# Nanobody substitutions at the surface of an SCP-2 family protein

## The covered surface

The binder covered a helical patch rich in methionine and other nonpolar side chains, together with a neighbouring strand and its loops, on an SCP-2 family sterol carrier protein from Amphritea. All structures and binding effects were computed, and none was measured experimentally.

Target sequence: MTDIQSLFAQMVGRFDSAAAAGLEAVFQYRLDEGDAYYAAISNGECTLGEGEHDEPSVTLLMDTETFKEVLDGETNGMQAFMAGRIRAEGDIMLATRLETLFPVS

Starting nanobody sequence: QVKLEESGGGLVQAGRSLRLSCAASEHLSRLLIMGWFRQAPGKERESVAVILISNGRTSYADSVKGRFTISRDNAKKTLYLQMNSLKPEDTAVYYCAAIRPTYRQKVSWGQGTQVTVSS

Modelled complex:
């Protein structure tokens, strides 16, 4: 019953433009069942896109439950990453910035 | 691959403290994230504490917040877990883990060290 687009809109709504100063990056998300969204950061702004970006900086793979738990603060993203619940491909150093770019309220 | 070797486990009475060490085969600045995990008999391995190497930001499992502290000594290439106010529920094999900043994530694990907390 989870509206995936709504979850990504919540994440993007938390965007901290000050934390993104000078950052140009695309964070590609792939959830289970084929759901894909990306957050594109440019000029201190973040744009949500549906589907696959042509040139993501880093791709994050997780099931929908993990995404929701991290978004809600029920689990920490670094802990989920270390546990293998979040997998990353590409510039995985960028993935470590997600908590400051999209803070849990 | 980074090699990790845990030490400092043992048998301890509830309410007491232990300090675990994890010696890394390379300087910690070459790593992205390090952490401690634990696995009790018949249970899944769970995250205990993690530290982001670049800035020292930490996160703890709720069950250990306020009692456990993750820290590091770069000169000694060592990660620590200070475990205070130990409870029988903390009994587990404790594992050190690390991730290098590579294209594809891969977790390196230590061999584990047993911690047994008696009542």
């Amino acid at each position: 019953m989870t509206d995936i687009q709504s979850l990504f809109a919540q994440m993007v709504g938390r965007f901290d433009s000050a934390a993104a100063a000078g950052l140009e990056a695309v964070f590609q998300y792939r959830l289970d069942e084929g759901d894909a969204y990306y957050a594109a950061i440019s000029n201190g702004e973040c744009t949500l896109g549906e589907g696959e970006h042509d040139e993501p900086s880093v791709t994050l793979l997780m099931d929908t439950e993990t995404f929701k738990e991290v978004l809600d603060g029920e689990t920490n993203g670094m802990q989920a990453f270390m546990a293998g619940r979040i997998r990353a491909e590409g510039d995985i150093m960028l993935a470590t910035r997600l908590e400051t770019l999209f803070p849990v309220s | 691959q980074v090699k990790l070797e845990e030490s400092g486990g043992g048998l301890v009475q509830a309410g007491r403290s232990l300090r675990l060490s994890c010696a890394a085969s390379e300087h910690l600045s070459r790593l992205l994230i390090m952490g401690w995990f634990r696995q009790a008999p018949g249970k899944e391995r769970e995250s205990v504490a993690v530290i982001l190497i670049s800035n020292g930001r930490t996160s703890y499992a709720d069950s250990v917040k306020g009692r456990f502290t993750i820290s590091r000594d770069n000169a000694k290439k060592t990660l620590y877990l200070q475990m205070n106010s130990l409870k029988p529920e903390d009994t587990a094999v404790y594992y050190c883990a690390a991730i290098r900043p590579t294209y594809r994530q891969k977790v390196s694990w230590g061999q584990g060290t047993q911690v047994t907390v008696s009542s």

Numbering ran sequentially along each chain and did not follow an antibody scheme. Target M78, F81, M82, I92 and M93 formed the nonpolar patch, with N76, Q79, E89, T96 and E99 around it. Each step substituted binder residues in the incumbent, the best design up to that point, and was compared with it.

## CDR2, CDR3 and the edges of the patch

In step 1, L to N at position 52 and S to K at position 59, both in CDR2, seemed to diminish predicted affinity. Binder L52 had rested against target T96, whereas asparagine only grazed T96 and M78. Lysine stayed beside target N76 and Q79 but lacked the serine's hydrogen bonds to them. Binder S47 gained a hydrogen bond to Q79 as Y60 lost one. Either substitution could have been responsible.

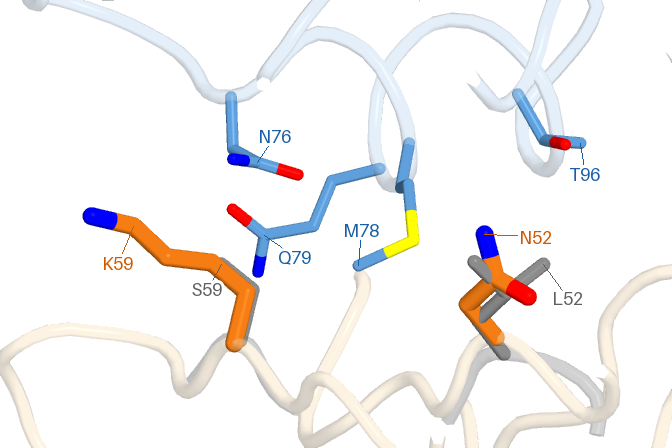
Binder S to K at position 59 and L to N at position 52 near target N76, M78, Q79 and T96, with old side chains gray, new ones orange and target residues blue. These views use one predicted model apiece and draw its polar contacts as dashes; the text goes by what most predictions agree on, which may be fewer bonds.

Step 2 placed T to E at position 102 in CDR3, and predicted binding was about level with the incumbent. Both side chains merely brushed target G90 and I92, which probably left room for a charge.

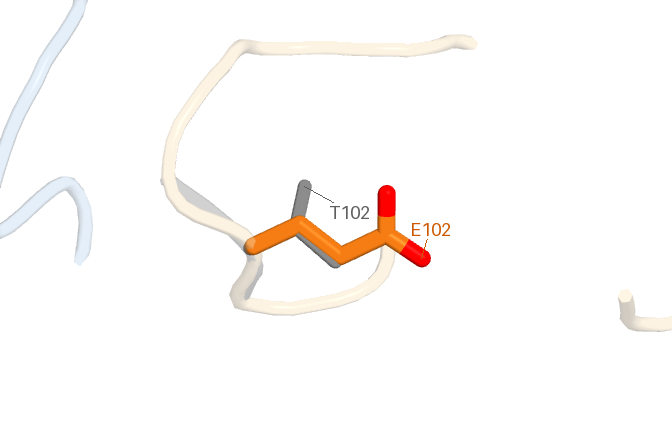
Binder T to E at position 102, with no target residue close enough to be drawn.

Step 3 combined G to R at position 35 in CDR1 with Y to E at position 103 in CDR3, and predicted binding worsened sharply. The variant could not be placed reliably on the target. Binder G35 had lain at the margin of target M82, while Y103 had rested on E89 and G90 and shared a backbone hydrogen bond with G90. Crowding by arginine and repulsion between the glutamates were both plausible.

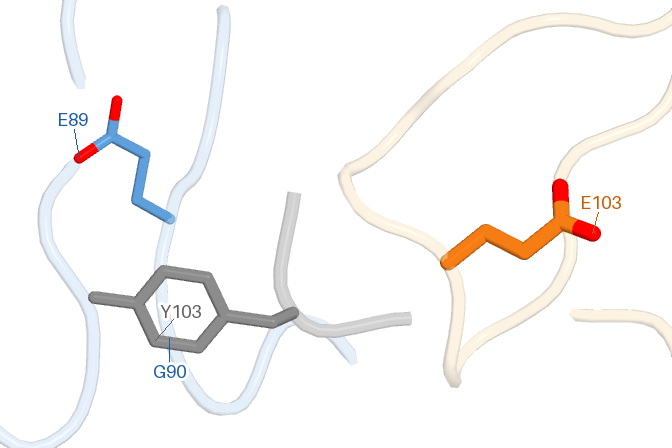
Binder Y to E at position 103 near target E89 and G90, with the variant laid onto the earlier design's pose.

In step 4, L to Y at position 52, R to S at position 57 and Y to F at position 103 greatly hurt predicted binding. Serine could not reproduce the salt bridge from binder R57, in CDR2, to target E99, and tyrosine added bulk beside target T96. With no dependable model of the complex, the cause remained open.

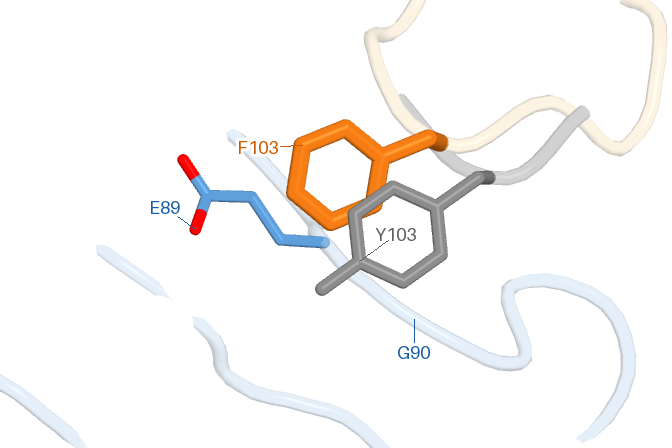
Binder Y to F at position 103 near target E89 and G90.

In step 5, L to N at position 32, R to Q at position 57 and Y to H at position 103 appeared to reduce predicted affinity severely. The binding geometry was again uncertain. Binder L32 in CDR1 had lain against target I92, M93 and T96, a largely nonpolar surface that an amide might suit poorly, although this was not tested alone.

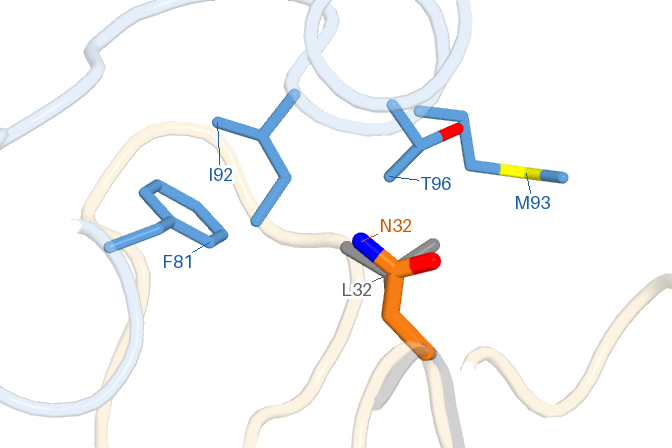
Binder L to N at position 32 near target F81, I92, M93 and T96, with the variant laid onto the earlier design's pose.

Step 6 introduced Y to V at position 103 and Q to I at position 105 in CDR3, and predicted binding fell far below the incumbent. Binder Q105 had hydrogen-bonded to the backbone of target F81, I86 and A88. Isoleucine touched F81 and I92 but had no polar group to offer, and the main-chain bonds to A88 and G90 also vanished. Valine only skimmed A88 and I92. Nonpolar contact, including a new one from binder L52 to target M78, apparently could not replace this network.

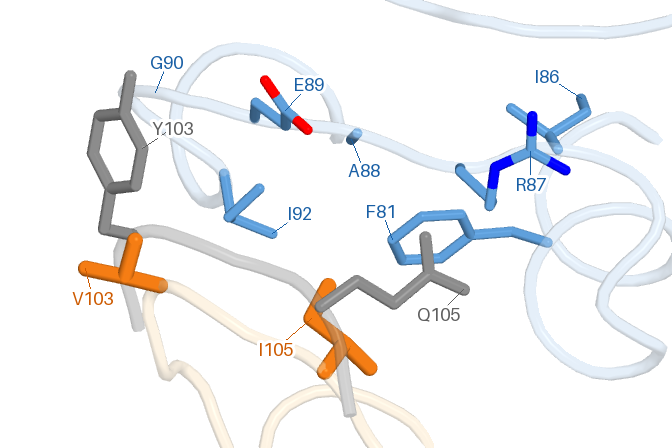
Binder Q to I at position 105 and Y to V at position 103 near target F81, I86, A88, E89, G90 and I92.

Step 7 examined Y to Q at position 103 alone, and predicted binding held. Glutamine kept contact with target G90 but lost the backbone bond and the contact with E89. Binder L52 reached target M78, while L32 left I92 and the backbone bonds from S59 and Y60 to target Q79 lapsed. The aromatic ring therefore seemed dispensable.

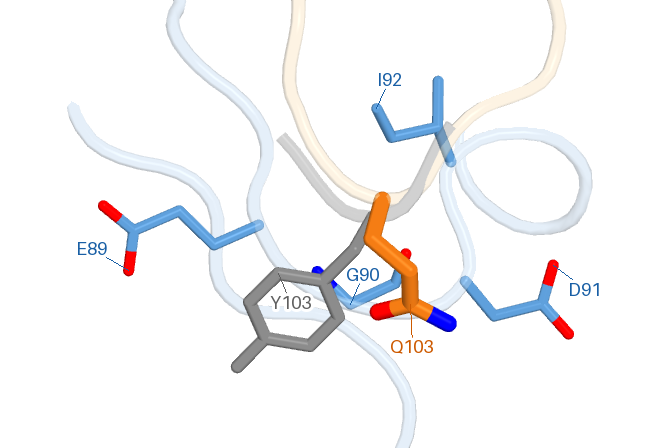
Binder Y to Q at position 103 near target E89, G90, D91 and I92.

In step 8, L to F at position 52 with Y to G at position 103 badly hurt predicted binding. No credible arrangement of the complex emerged. Phenylalanine may have been too large beside target T96, or glycine may have loosened CDR3 where it met E89 and G90.

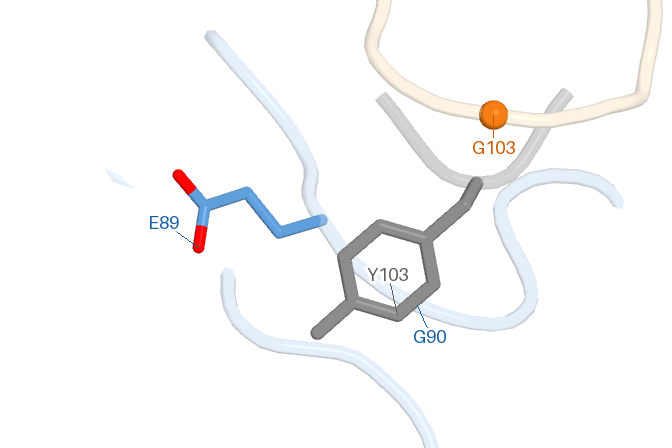
Binder Y to G at position 103 near target E89 and G90, with the variant laid onto the earlier design's pose.

## The helical face and the surrounding loops

In step 9, L to A at position 52, T to L at position 102 and V to P at position 107 seemed to diminish predicted affinity greatly. The variant had no well-defined placement. Alanine shortened the side chain facing target T96. The other two positions, both in CDR3, had scarcely met the target, but proline could have distorted the binder's backbone near target M82.

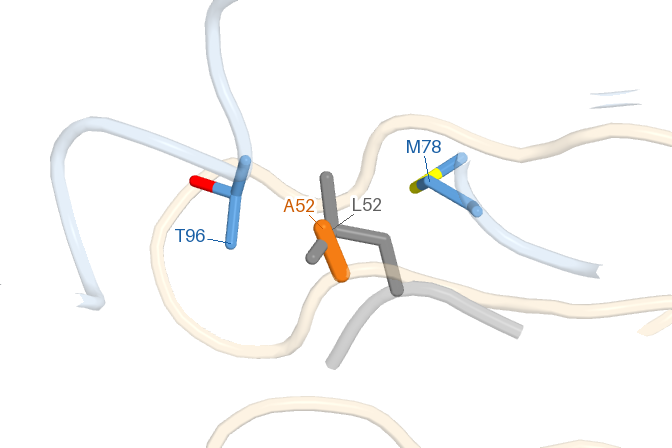
Binder L to A at position 52 near target M78 and T96.

Step 10 made L to I at position 52 alone, and predicted binding rose above the incumbent. Isoleucine kept the contact with target T96 and added M78, although binder S59 lost its backbone bond to target Q79. Branching nearer the backbone presumably fitted the same nonpolar volume better between these residues. This variant became the incumbent.

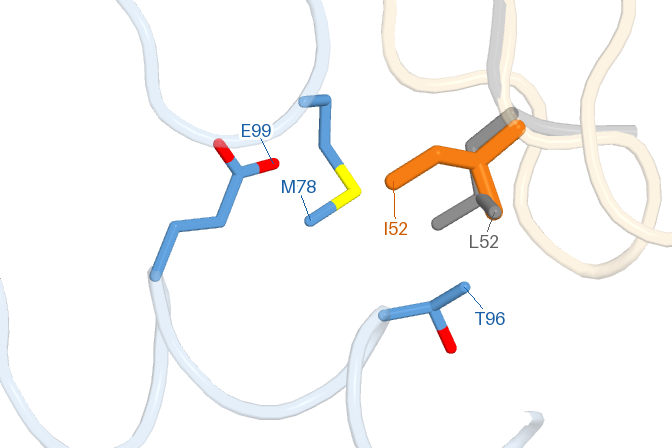
Binder L to I at position 52 near target M78, T96 and E99.

Step 11 paired I to M at position 33 in CDR1 with I to M at position 99 in CDR3, and predicted binding improved. Binder M33 retained target F81, M82 and T96 and extended to M78, while binder M99 stayed on F81 and M82. Flexible, unbranched side chains may have conformed better to this nonpolar surface, but their separate contributions were unknown. Both were carried forward.

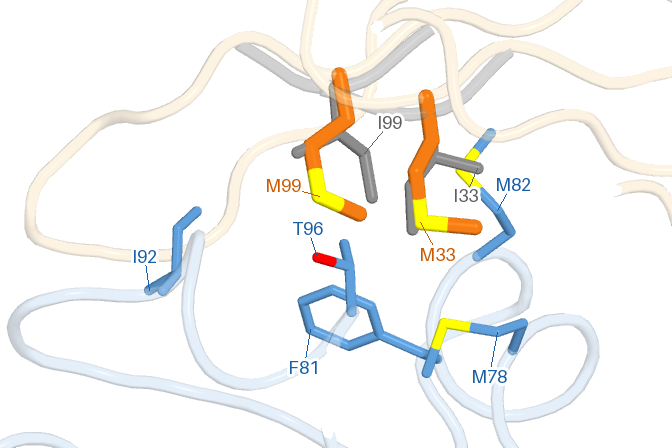
Binder I to M at positions 33 and 99 near target M78, F81, M82, I92 and T96.

In step 12, V to F at position 107 strongly hurt predicted binding. Valine had only grazed target M82, whereas phenylalanine pressed against F81 and M82. Binder S59 gained contact with target M78 and a backbone bond to Q79, but M33 lost M78 and T96, and framework F37 lost target A83. The ring appeared to disturb the existing fit at the centre of the patch.

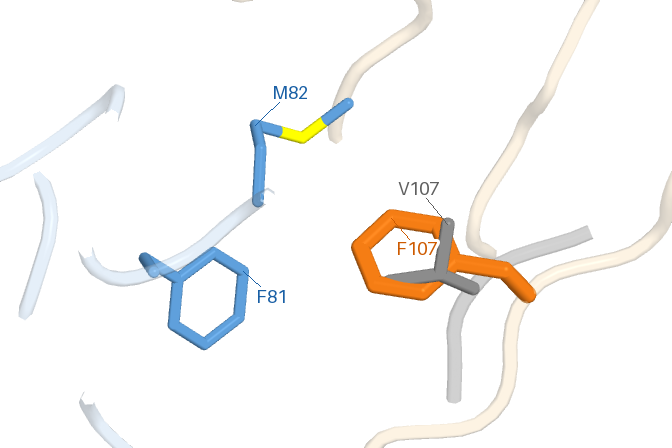
Binder V to F at position 107 near target F81 and M82.

In step 13, R to M at position 57 seemed to leave predicted affinity intact. The salt bridge to target E99 gave way to contact with T100, suggesting that the charge pair was replaceable, as exposed ones often are. The incumbent was retained.

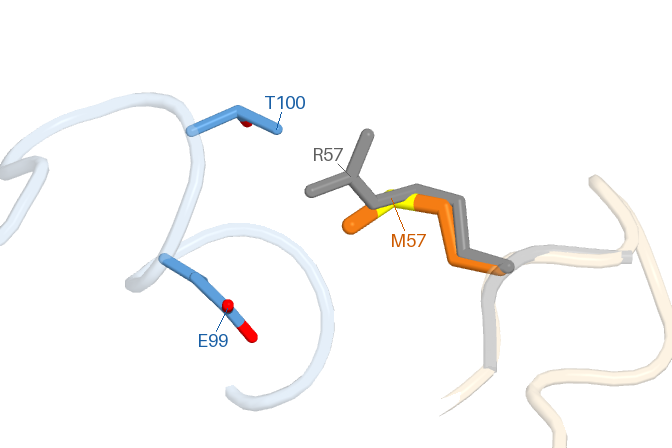
Binder R to M at position 57 near target E99 and T100.

Step 14 coupled R to M at position 57 with P to R at position 101 in CDR3, and predicted binding was down against the incumbent. Binder M57 again met target T100. P101 had only brushed target I92, and arginine reached M93, but binder L32, M33 and V50 lost contact with target I92, T96 and M78, respectively. Since M57 alone had been neutral, the loss pointed to position 101, where proline may have held the loop in shape.

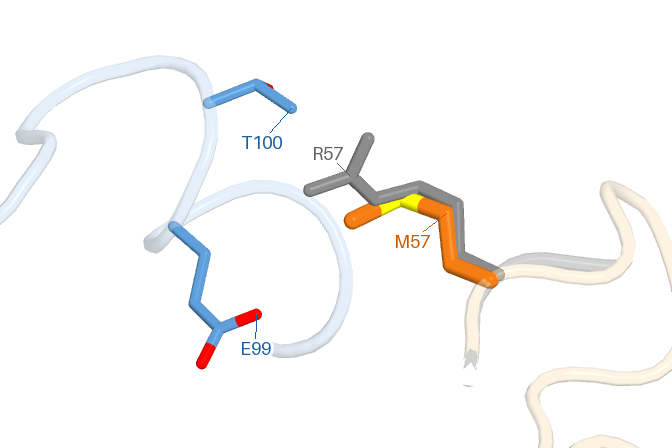
Binder R to M at position 57 near target E99 and T100.

Step 15 brought together L to V at position 32, S to Y at position 54 and R to M at position 57, and predicted binding improved. In CDR2, binder S54 had made no lasting contact, whereas tyrosine lay against target M93 and hydrogen-bonded to T96. The shorter V32 kept I92 and M93 but released T96, possibly making room for the ring. Binder M57 traded the salt bridge for contacts with target M78, E99 and T100, while binder S59 gained M78 and M99 gained I92. No single substitution could be credited, and all three entered the incumbent.

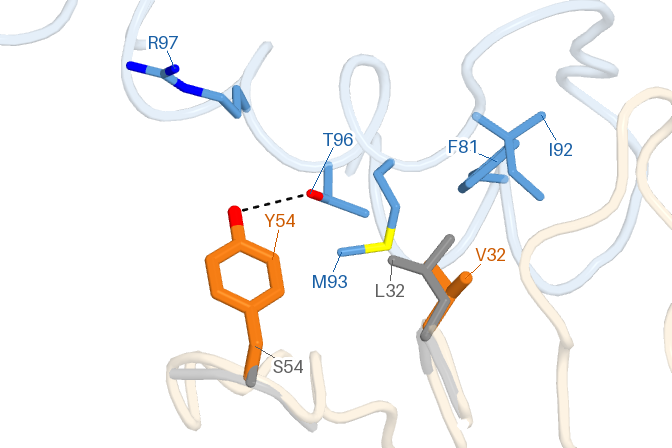
Binder L to V at position 32 and S to Y at position 54 near target F81, I92, M93, T96 and R97.

In step 16, I to T at position 52 hurt predicted binding. Threonine kept target T96 but lost M78, as did binder S59, and the hydrogen bond from Y54 to T96 disappeared. Branching alone was apparently insufficient in a smaller, more polar side chain.

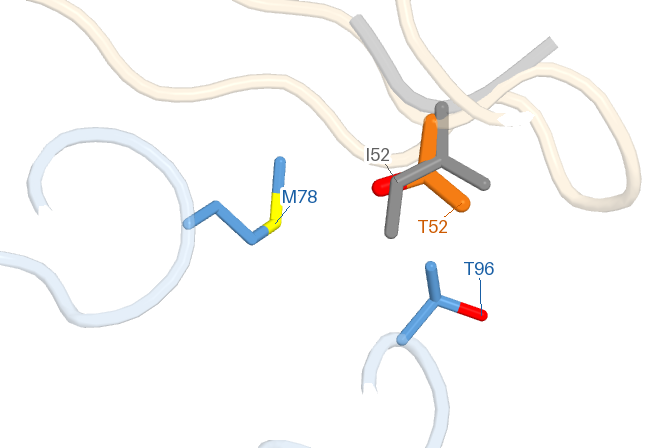
Binder I to T at position 52 near target M78 and T96.

In step 17, M to V at position 34, I to Q at position 52 and A to L at position 97 appeared to weaken predicted affinity drastically. The complex could not be modelled with confidence. Glutamine put an amide where isoleucine had met target M78 and T96. Binder M34 in CDR1 and A97 in CDR3 had hardly touched target M82, so their replacement may instead have disturbed the nanobody's own packing.

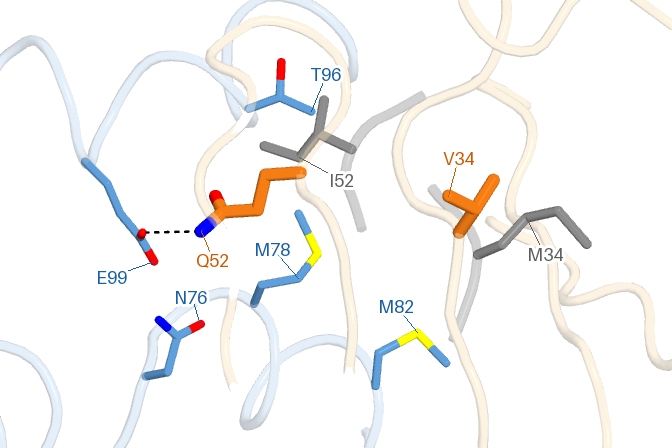
Binder I to Q at position 52 and M to V at position 34 near target N76, M78, M82, T96 and E99.

## The interface as a whole

The best design was that of step 15, which carried V32, M33, I52, Y54, M57 and M99. Its interface was modelled with confidence, and its predicted binding was far better than that of the starting nanobody.

Final sequence: QVKLEESGGGLVQAGRSLRLSCAASEHLSRLVMMGWFRQAPGKERESVAVIIIYNGMTSYADSVKGRFTISRDNAKKTLYLQMNSLKPEDTAVYYCAAMRPTYRQKVSWGQGTQVTVSS

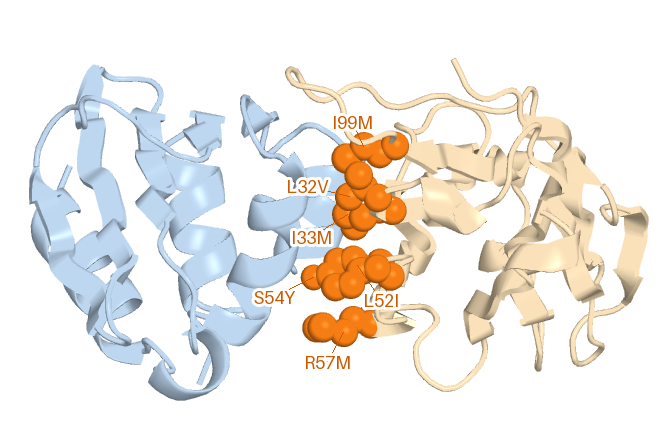
The final complex, with the target pale blue, the binder pale orange and side chains that differ from the start shown as orange spheres.

The predictions favored closely fitted nonpolar side chains over target M78, F81 and M82: isoleucine at binder position 52 and methionines at 33 and 99, alongside the unchanged F37 and V50. Toward target M93 and T96, they favored V32 and Y54 in combination with M57, the tyrosine offering both a flat surface and a hydrogen bond.

At the edges, the favored design kept binder Q105 bonded to the target backbone, R104 paired with target E89, and S47, S59 and Y60 bonded to Q79, although none of these was varied alone. Position 102 tolerated glutamate, position 103 tolerated glutamine, and the salt bridge to target E99 was optional.

The predictions argued against threonine at position 52, phenylalanine at 107 and arginine in place of P101. Less certainly, because other substitutions accompanied them, they disfavored amides, aromatics or alanine at 52, lysine at 59 and a nonpolar residue at 105. Added bulk was favored only when the existing fit over the nonpolar patch survived.